Client: The target is the plant prolyl isomerase Pin1: MASRDQVKASHILIKHQGSRRKASWKDPEGKIILTTTREAAVEQLKSIREDIVSGKANFEEVATRVSDCSSAKRGGDLGSFGRGQMQKPFEEATYALKVGDISDIVDTDSGVHIIKRTA

The starting nanobody is: EVQLVESGGGLVQPGRSLTLSCAASGFSIKYSLKGWYRQAPGKQRELVAAIILWVTAYADSVKGRFTISRDNAKNSIYLQMNSLRPEDTALYYCARVDIFDGDGFSLVWGQGTQVTVSS

What does the site look like?

Consultant: Every structure and effect here is a model's prediction, untested by experiment. Numbering runs sequentially along each chain, without an antibody scheme.

In CDR1, Y31 lies against target I48, A57, V62 and V66 and hydrogen bonds to target D51, which also forms a salt bridge with binder K30. CDR2 runs along target I32, T35, T36 and Q44. CDR3 meets the target's W25 loop and its helical residues R65 and K73. We'll compare each variant with the template, meaning the best design so far.

Client: Does the variant with V to T at position 97 bind less well than the template?

Consultant: Yes, it is predicted to bind far less well. V97 rests on target W25, and its backbone hydrogen bonds to target R65. Threonine keeps the shape but replaces a methyl with a hydroxyl, which may suit that aromatic neighbour poorly. The variant has no reliable pose to confirm this.

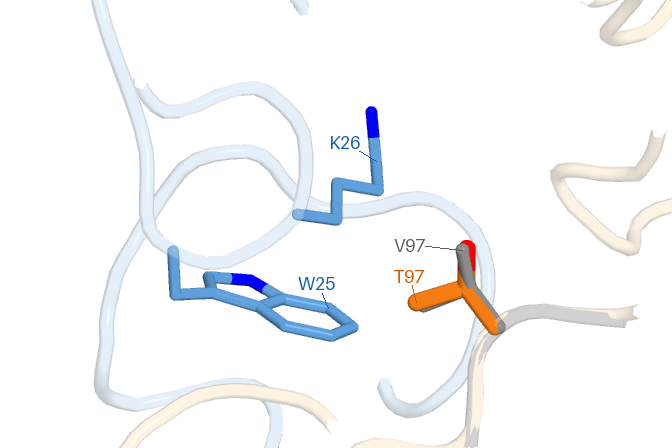
V to T at position 97 near target W25 and K26, with the old side chain gray, the new one orange and target residues blue. Here and below, any dashes link polar atoms that lie close in one sampled model; the discussion ignores those that don't recur across predictions.

Client: Do Y to F at position 31 and D to W at position 98 bring stronger binding?

Consultant: No, predicted binding weakens greatly, and the placement becomes uncertain. Phenylalanine lacks the hydroxyl for bonding to target D51, and tryptophan cannot replace D98's salt bridge to target R65. Either loss could be responsible.

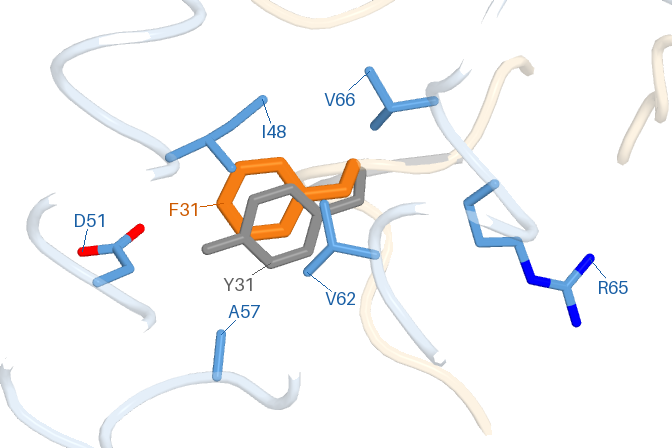
Y to F at position 31, overlaid on the template's pose, with target I48, D51, V62 and V66.

Client: Rank A to S at position 57 against the template.

Consultant: The template is expected to bind much more strongly. The binder's A57 sits against target K31. A hydroxyl might be awkward there, but with no dependable pose for serine, the contacts don't explain so large a drop.

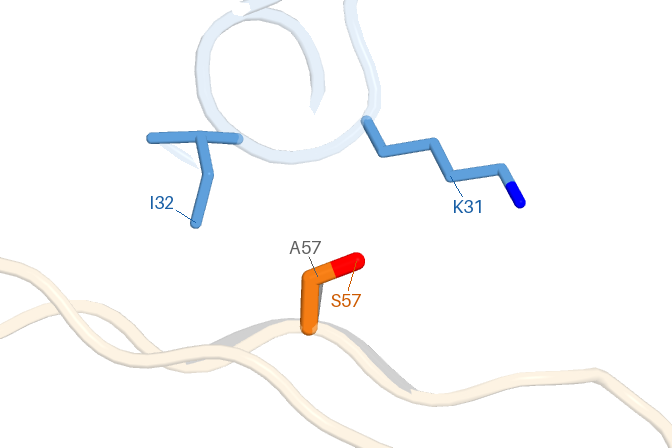
A to S at position 57, overlaid on the template's pose, with target K31 and I32.

Client: Consider I to R at position 52 with R to N at position 96. Do they raise, lower or preserve binding?

Consultant: They lower predicted binding sharply, leaving no trustworthy pose. I52 lies between target I32 and V66, a greasy setting where a charge is probably costly. The other swap removes a positive charge near target R65, which sounds helpful, but the effects can't be separated.

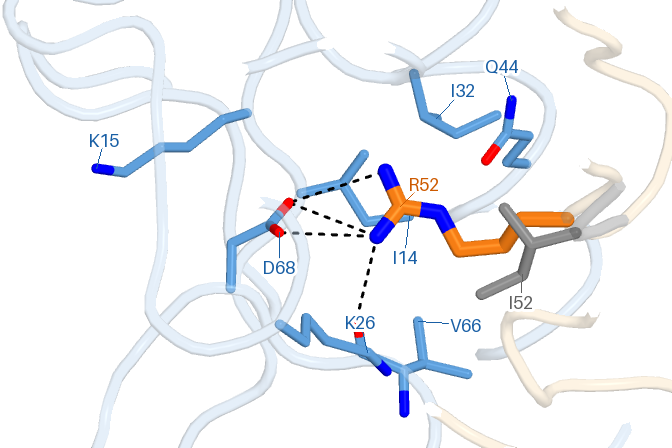
I to R at position 52, with target I14, I32, Q44 and V66.

Client: Is the interaction likely to be reinforced by F to L at position 105?

Consultant: No, it is predicted to be undermined. F105 spans target W25, K26 and P28, whereas leucine reaches only K26. That loop seems to need the breadth of the ring.

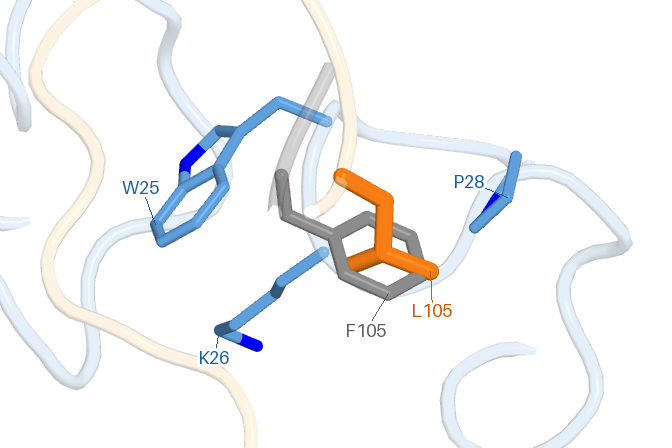
F to L at position 105, with target W25, K26 and P28.

Client: Comment on whether A to G at position 50 favours or disfavours binding.

Consultant: It strongly disfavours binding in the model, and no convincing pose emerges. A50 only grazes target I32, so lost contact explains little. Glycine may instead loosen the backbone at the base of CDR2.

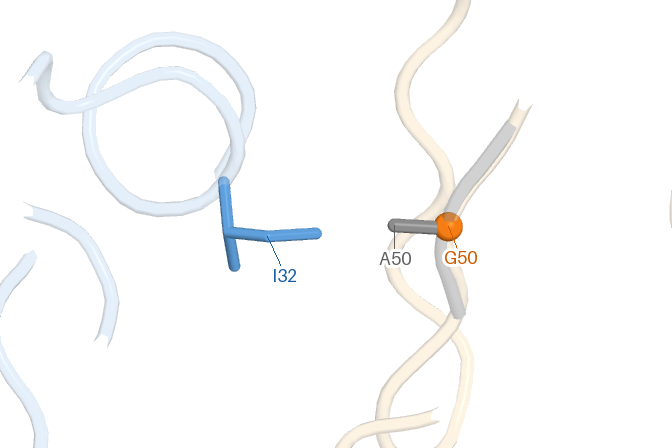
A to G at position 50, overlaid on the template's pose, with target I32.

Client: Does the variant with T to Y at position 56 bind less well?

Consultant: Yes, far less well, by prediction. T56 makes a backbone hydrogen bond with target T35. A bulky ring might disturb that close approach, though the variant's own contacts are unresolved.

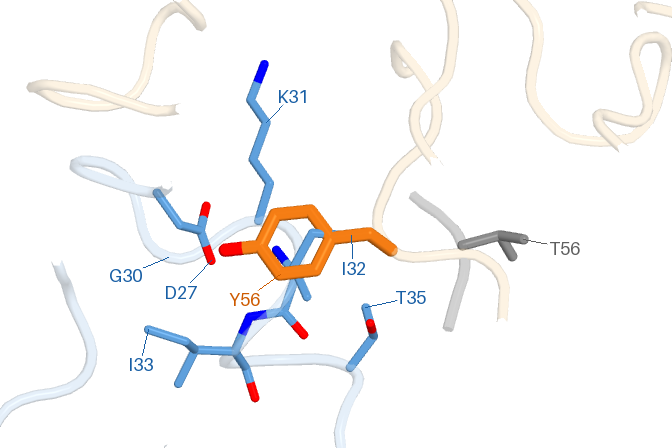
T to Y at position 56, overlaid on the template's pose, with target K31, I32 and T35.

Client: Do V to N at position 55 and R to N at position 96 strengthen binding?

Consultant: No, computed binding falls steeply. V55 nestles against target I32 and T36, while the variant can't be placed with confidence. Losing that nonpolar contact could matter, but so could losing R96.

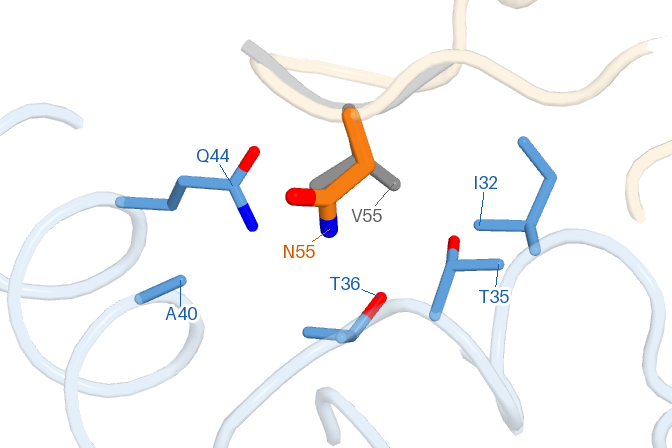
V to N at position 55, overlaid on the template's pose, with target I32, T36 and Q44.

Client: Which binds more strongly, the template or V to I at position 55 with R to N at position 96?

Consultant: The template, by a wide predicted margin. Isoleucine keeps a nonpolar group available for target I32 and T36, yet the pose is again unreliable. All three variants with N96 fare badly, which casts suspicion on that swap, although none isolates it.

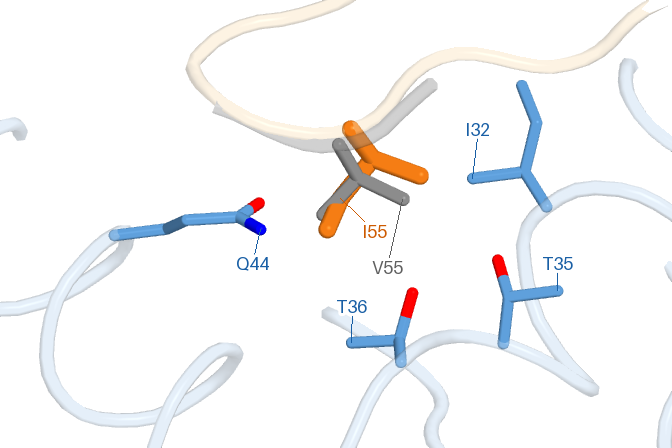
V to I at position 55, with target I32, T35, T36 and Q44.

Client: Consider W to T at position 54. What happens to binding?

Consultant: Predicted binding rises, and this becomes the template. W54 leans on target Q44 and S47, with a backbone hydrogen bond to Q44. Threonine gives up the packing but still hydrogen bonds to Q44. Meanwhile, binder L53 gains contact with target V66, and binder V55 with target T35. The smaller residue may let CDR2 settle closer.

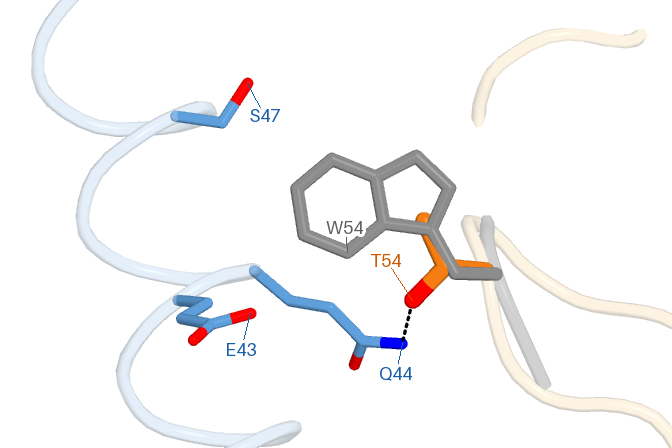
W to T at position 54, with target E43, Q44 and S47.

Client: Are I to P at position 99 and F to D at position 100 likely to reinforce the interaction?

Consultant: Yes, the model suggests so, and both carry forward. I99 touches target W25, T64, A72 and K73, of which proline keeps W25 and K73. F100 has no steady partner, whereas aspartate makes a salt bridge and a backbone hydrogen bond with target K73.

Binder G104 also gains a backbone bond to that lysine. Binder R96 now packs against target R65, and binder V97 adds backbone bonding to R65 while leaving target W25. Proline may stiffen the loop as aspartate supplies a complementary charge, but neither can be credited alone.

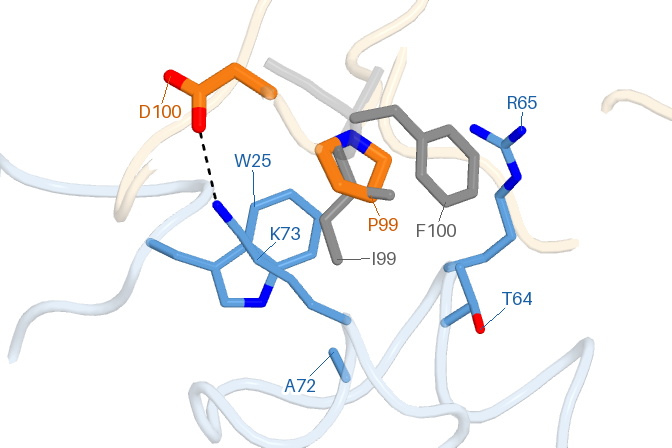
I to P at position 99 and F to D at position 100, with target W25, R65 and K73.

Client: Does V to S at position 55 favour or disfavour binding?

Consultant: It favours predicted binding and joins the template. Valine's packing against target I32, T35 and T36 gives way to hydrogen bonds with target T36 and Q44. A small hydroxyl appears to suit these polar neighbours, so polarity alone is unlikely to explain the earlier result with asparagine.

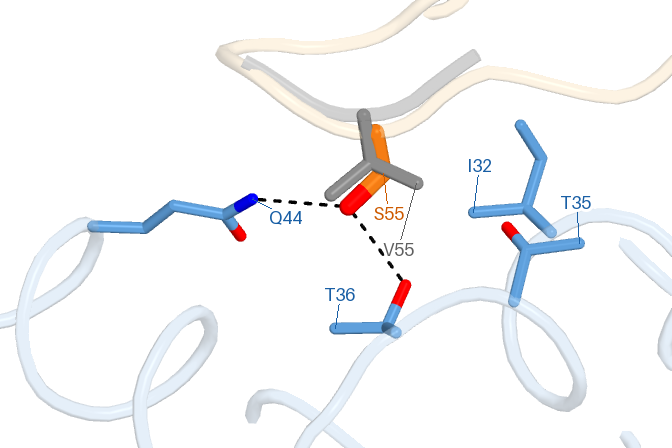
V to S at position 55, with target I32, T35, T36 and Q44.

Client: Does the variant with D to T at position 100 bind less well?

Consultant: No, it is predicted to bind about as well, and the template keeps D100. Threonine only brushes target K73, losing both the salt bridge and the backbone bond, and binder P99 and G104 lose their contacts with that lysine too. The contacts don't explain the tie, which cautions against treating the salt bridge as essential.

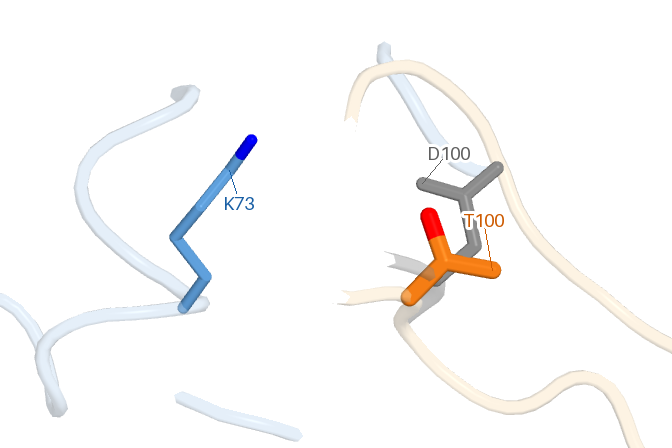
D to T at position 100, with target K73.

Client: Does L to M at position 33 bring stronger binding?

Consultant: No, modelled binding roughly matches the template, so L33 stays. Both side chains lie against target K26 and I32, and their similar greasy character probably serves equally. Binder I52 loses target V66 and binder V97 loses a contact it now has with target K26, at no evident cost.

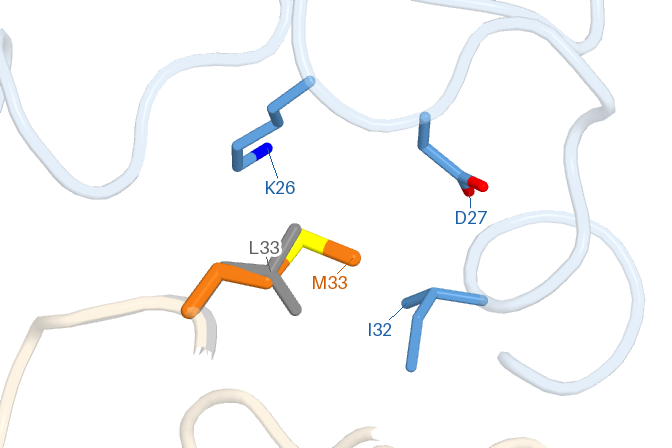
L to M at position 33, with target K26, D27 and I32.

Client: Rank K to M at position 34 against the template.

Consultant: They look equivalent in the prediction, and K34 stays. Neither residue makes a lasting contact with the target, which is presumably why the charge matters little.

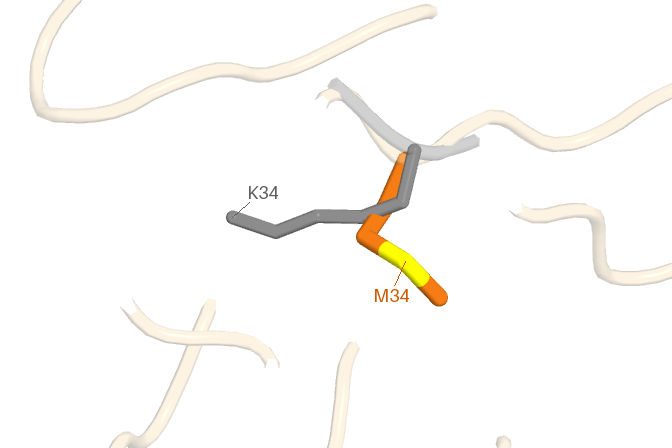
K to M at position 34, with no target residue close enough to be drawn.

Client: Does L to H at position 53 raise, lower or preserve binding?

Consultant: It lowers computed binding. Leucine bridges target Q44 and V66, while histidine retains only Q44. Binder I52 also loses target V66, and binder T54 and S55 lose their hydrogen bonds to target Q44. The more polar ring may unseat this part of CDR2, and a new contact between binder P99 and target T64 apparently doesn't compensate.

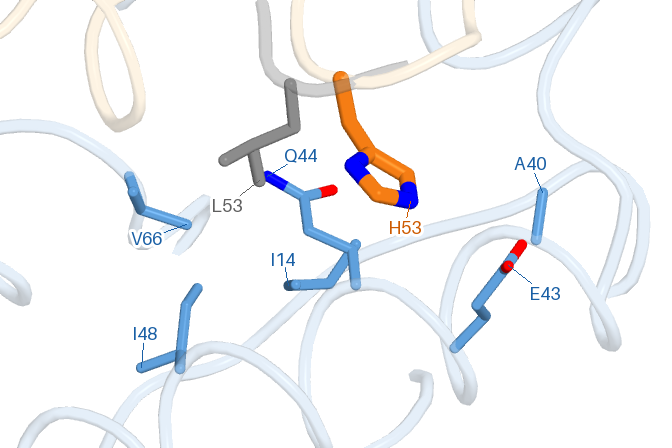
L to H at position 53, with target I14, Q44, I48 and V66.

Client: Is Y to E at position 31 likely to reinforce the interaction?

Consultant: No, it is expected to undermine it severely, and no credible pose remains. Glutamate would replace the ring covering target I48, A57, V62 and V66 with a charge, and put an acid beside target D51 where tyrosine offers a hydrogen bond. Both changes plausibly hurt.

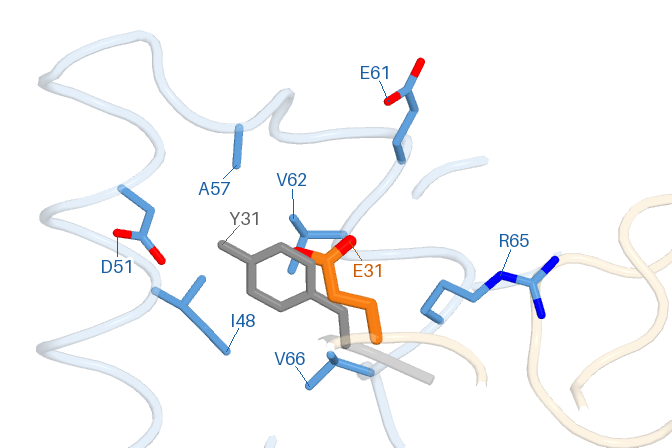
Y to E at position 31, overlaid on the template's pose, with target I48, D51, V62 and V66.

Client: Comment on whether A to V at position 50 favours or disfavours binding.

Consultant: It does neither in the model, so A50 stays. Valine makes fuller contact with target I32, and binder L47 reaches target K31, without a clear benefit. This position seems to tolerate a little more side chain much better than having none.

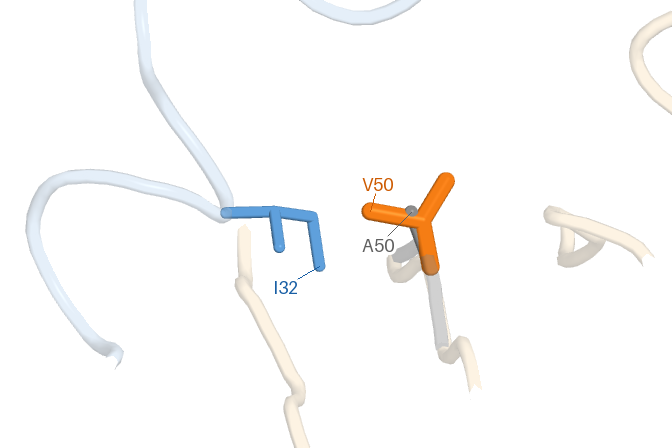
A to V at position 50, with target I32.

Client: Does the variant with T to E at position 54 and T to G at position 56 bind less well?

Consultant: Yes, its predicted binding is weaker. T54's hydrogen bond to target Q44 becomes a backbone bond plus packing. Glycine keeps the backbone bond to target T35, while binder V97 loses target K26. The longer, charged side chain or a floppier loop could be at fault, and this pair can't tell us which.

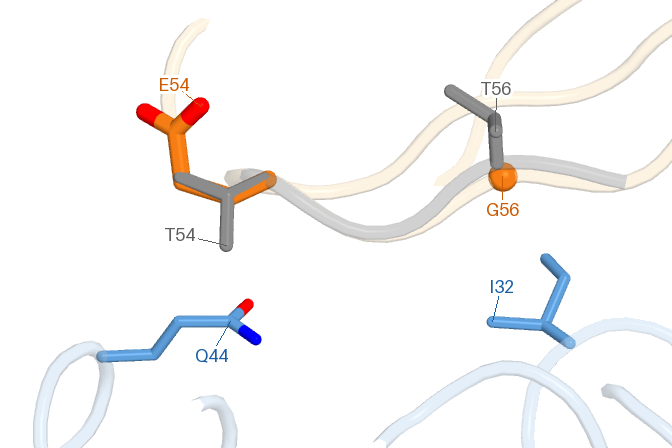
T to E at position 54 and T to G at position 56, with target I32 and Q44.

Client: Which design comes out best overall?

Consultant: The template carrying W to T at position 54, V to S at position 55, I to P at position 99 and F to D at position 100. It is predicted to bind far better than the start, with a confidently modelled interface.

Its sequence is: EVQLVESGGGLVQPGRSLTLSCAASGFSIKYSLKGWYRQAPGKQRELVAAIILTSTAYADSVKGRFTISRDNAKNSIYLQMNSLRPEDTALYYCARVDPDDGDGFSLVWGQGTQVTVSS

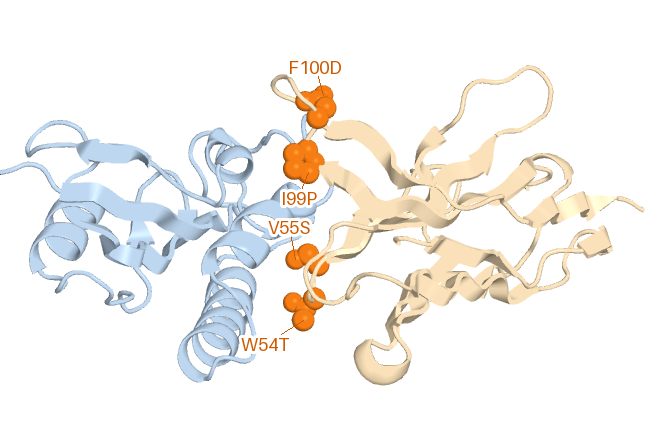
The final complex, with the target pale blue, the binder pale orange and the side chains that differ from the start as orange spheres.

Client: What does this target want from a binder?

Consultant: The predictions favour tyrosine at binder position 31, covering the hydrophobic patch beside target D51, and phenylalanine at 105 across the target's W25 loop. They favour nonpolar side chains at 33, 52 and 53 around target I32 and V66, and small hydroxyl residues at 54 and 55 for target Q44 and T36. In CDR3, they support keeping R96, V97 and D98 beside target R65, with proline at 99 and either aspartate or threonine at 100 near target K73.

They argue against an acid at binder position 31, glycine at 50, histidine at 53, a bulky ring at 54 or 56, and a hydroxyl at 57 or 97. Arginine at 52 and asparagine at 96 also look risky, though that evidence comes only from paired swaps.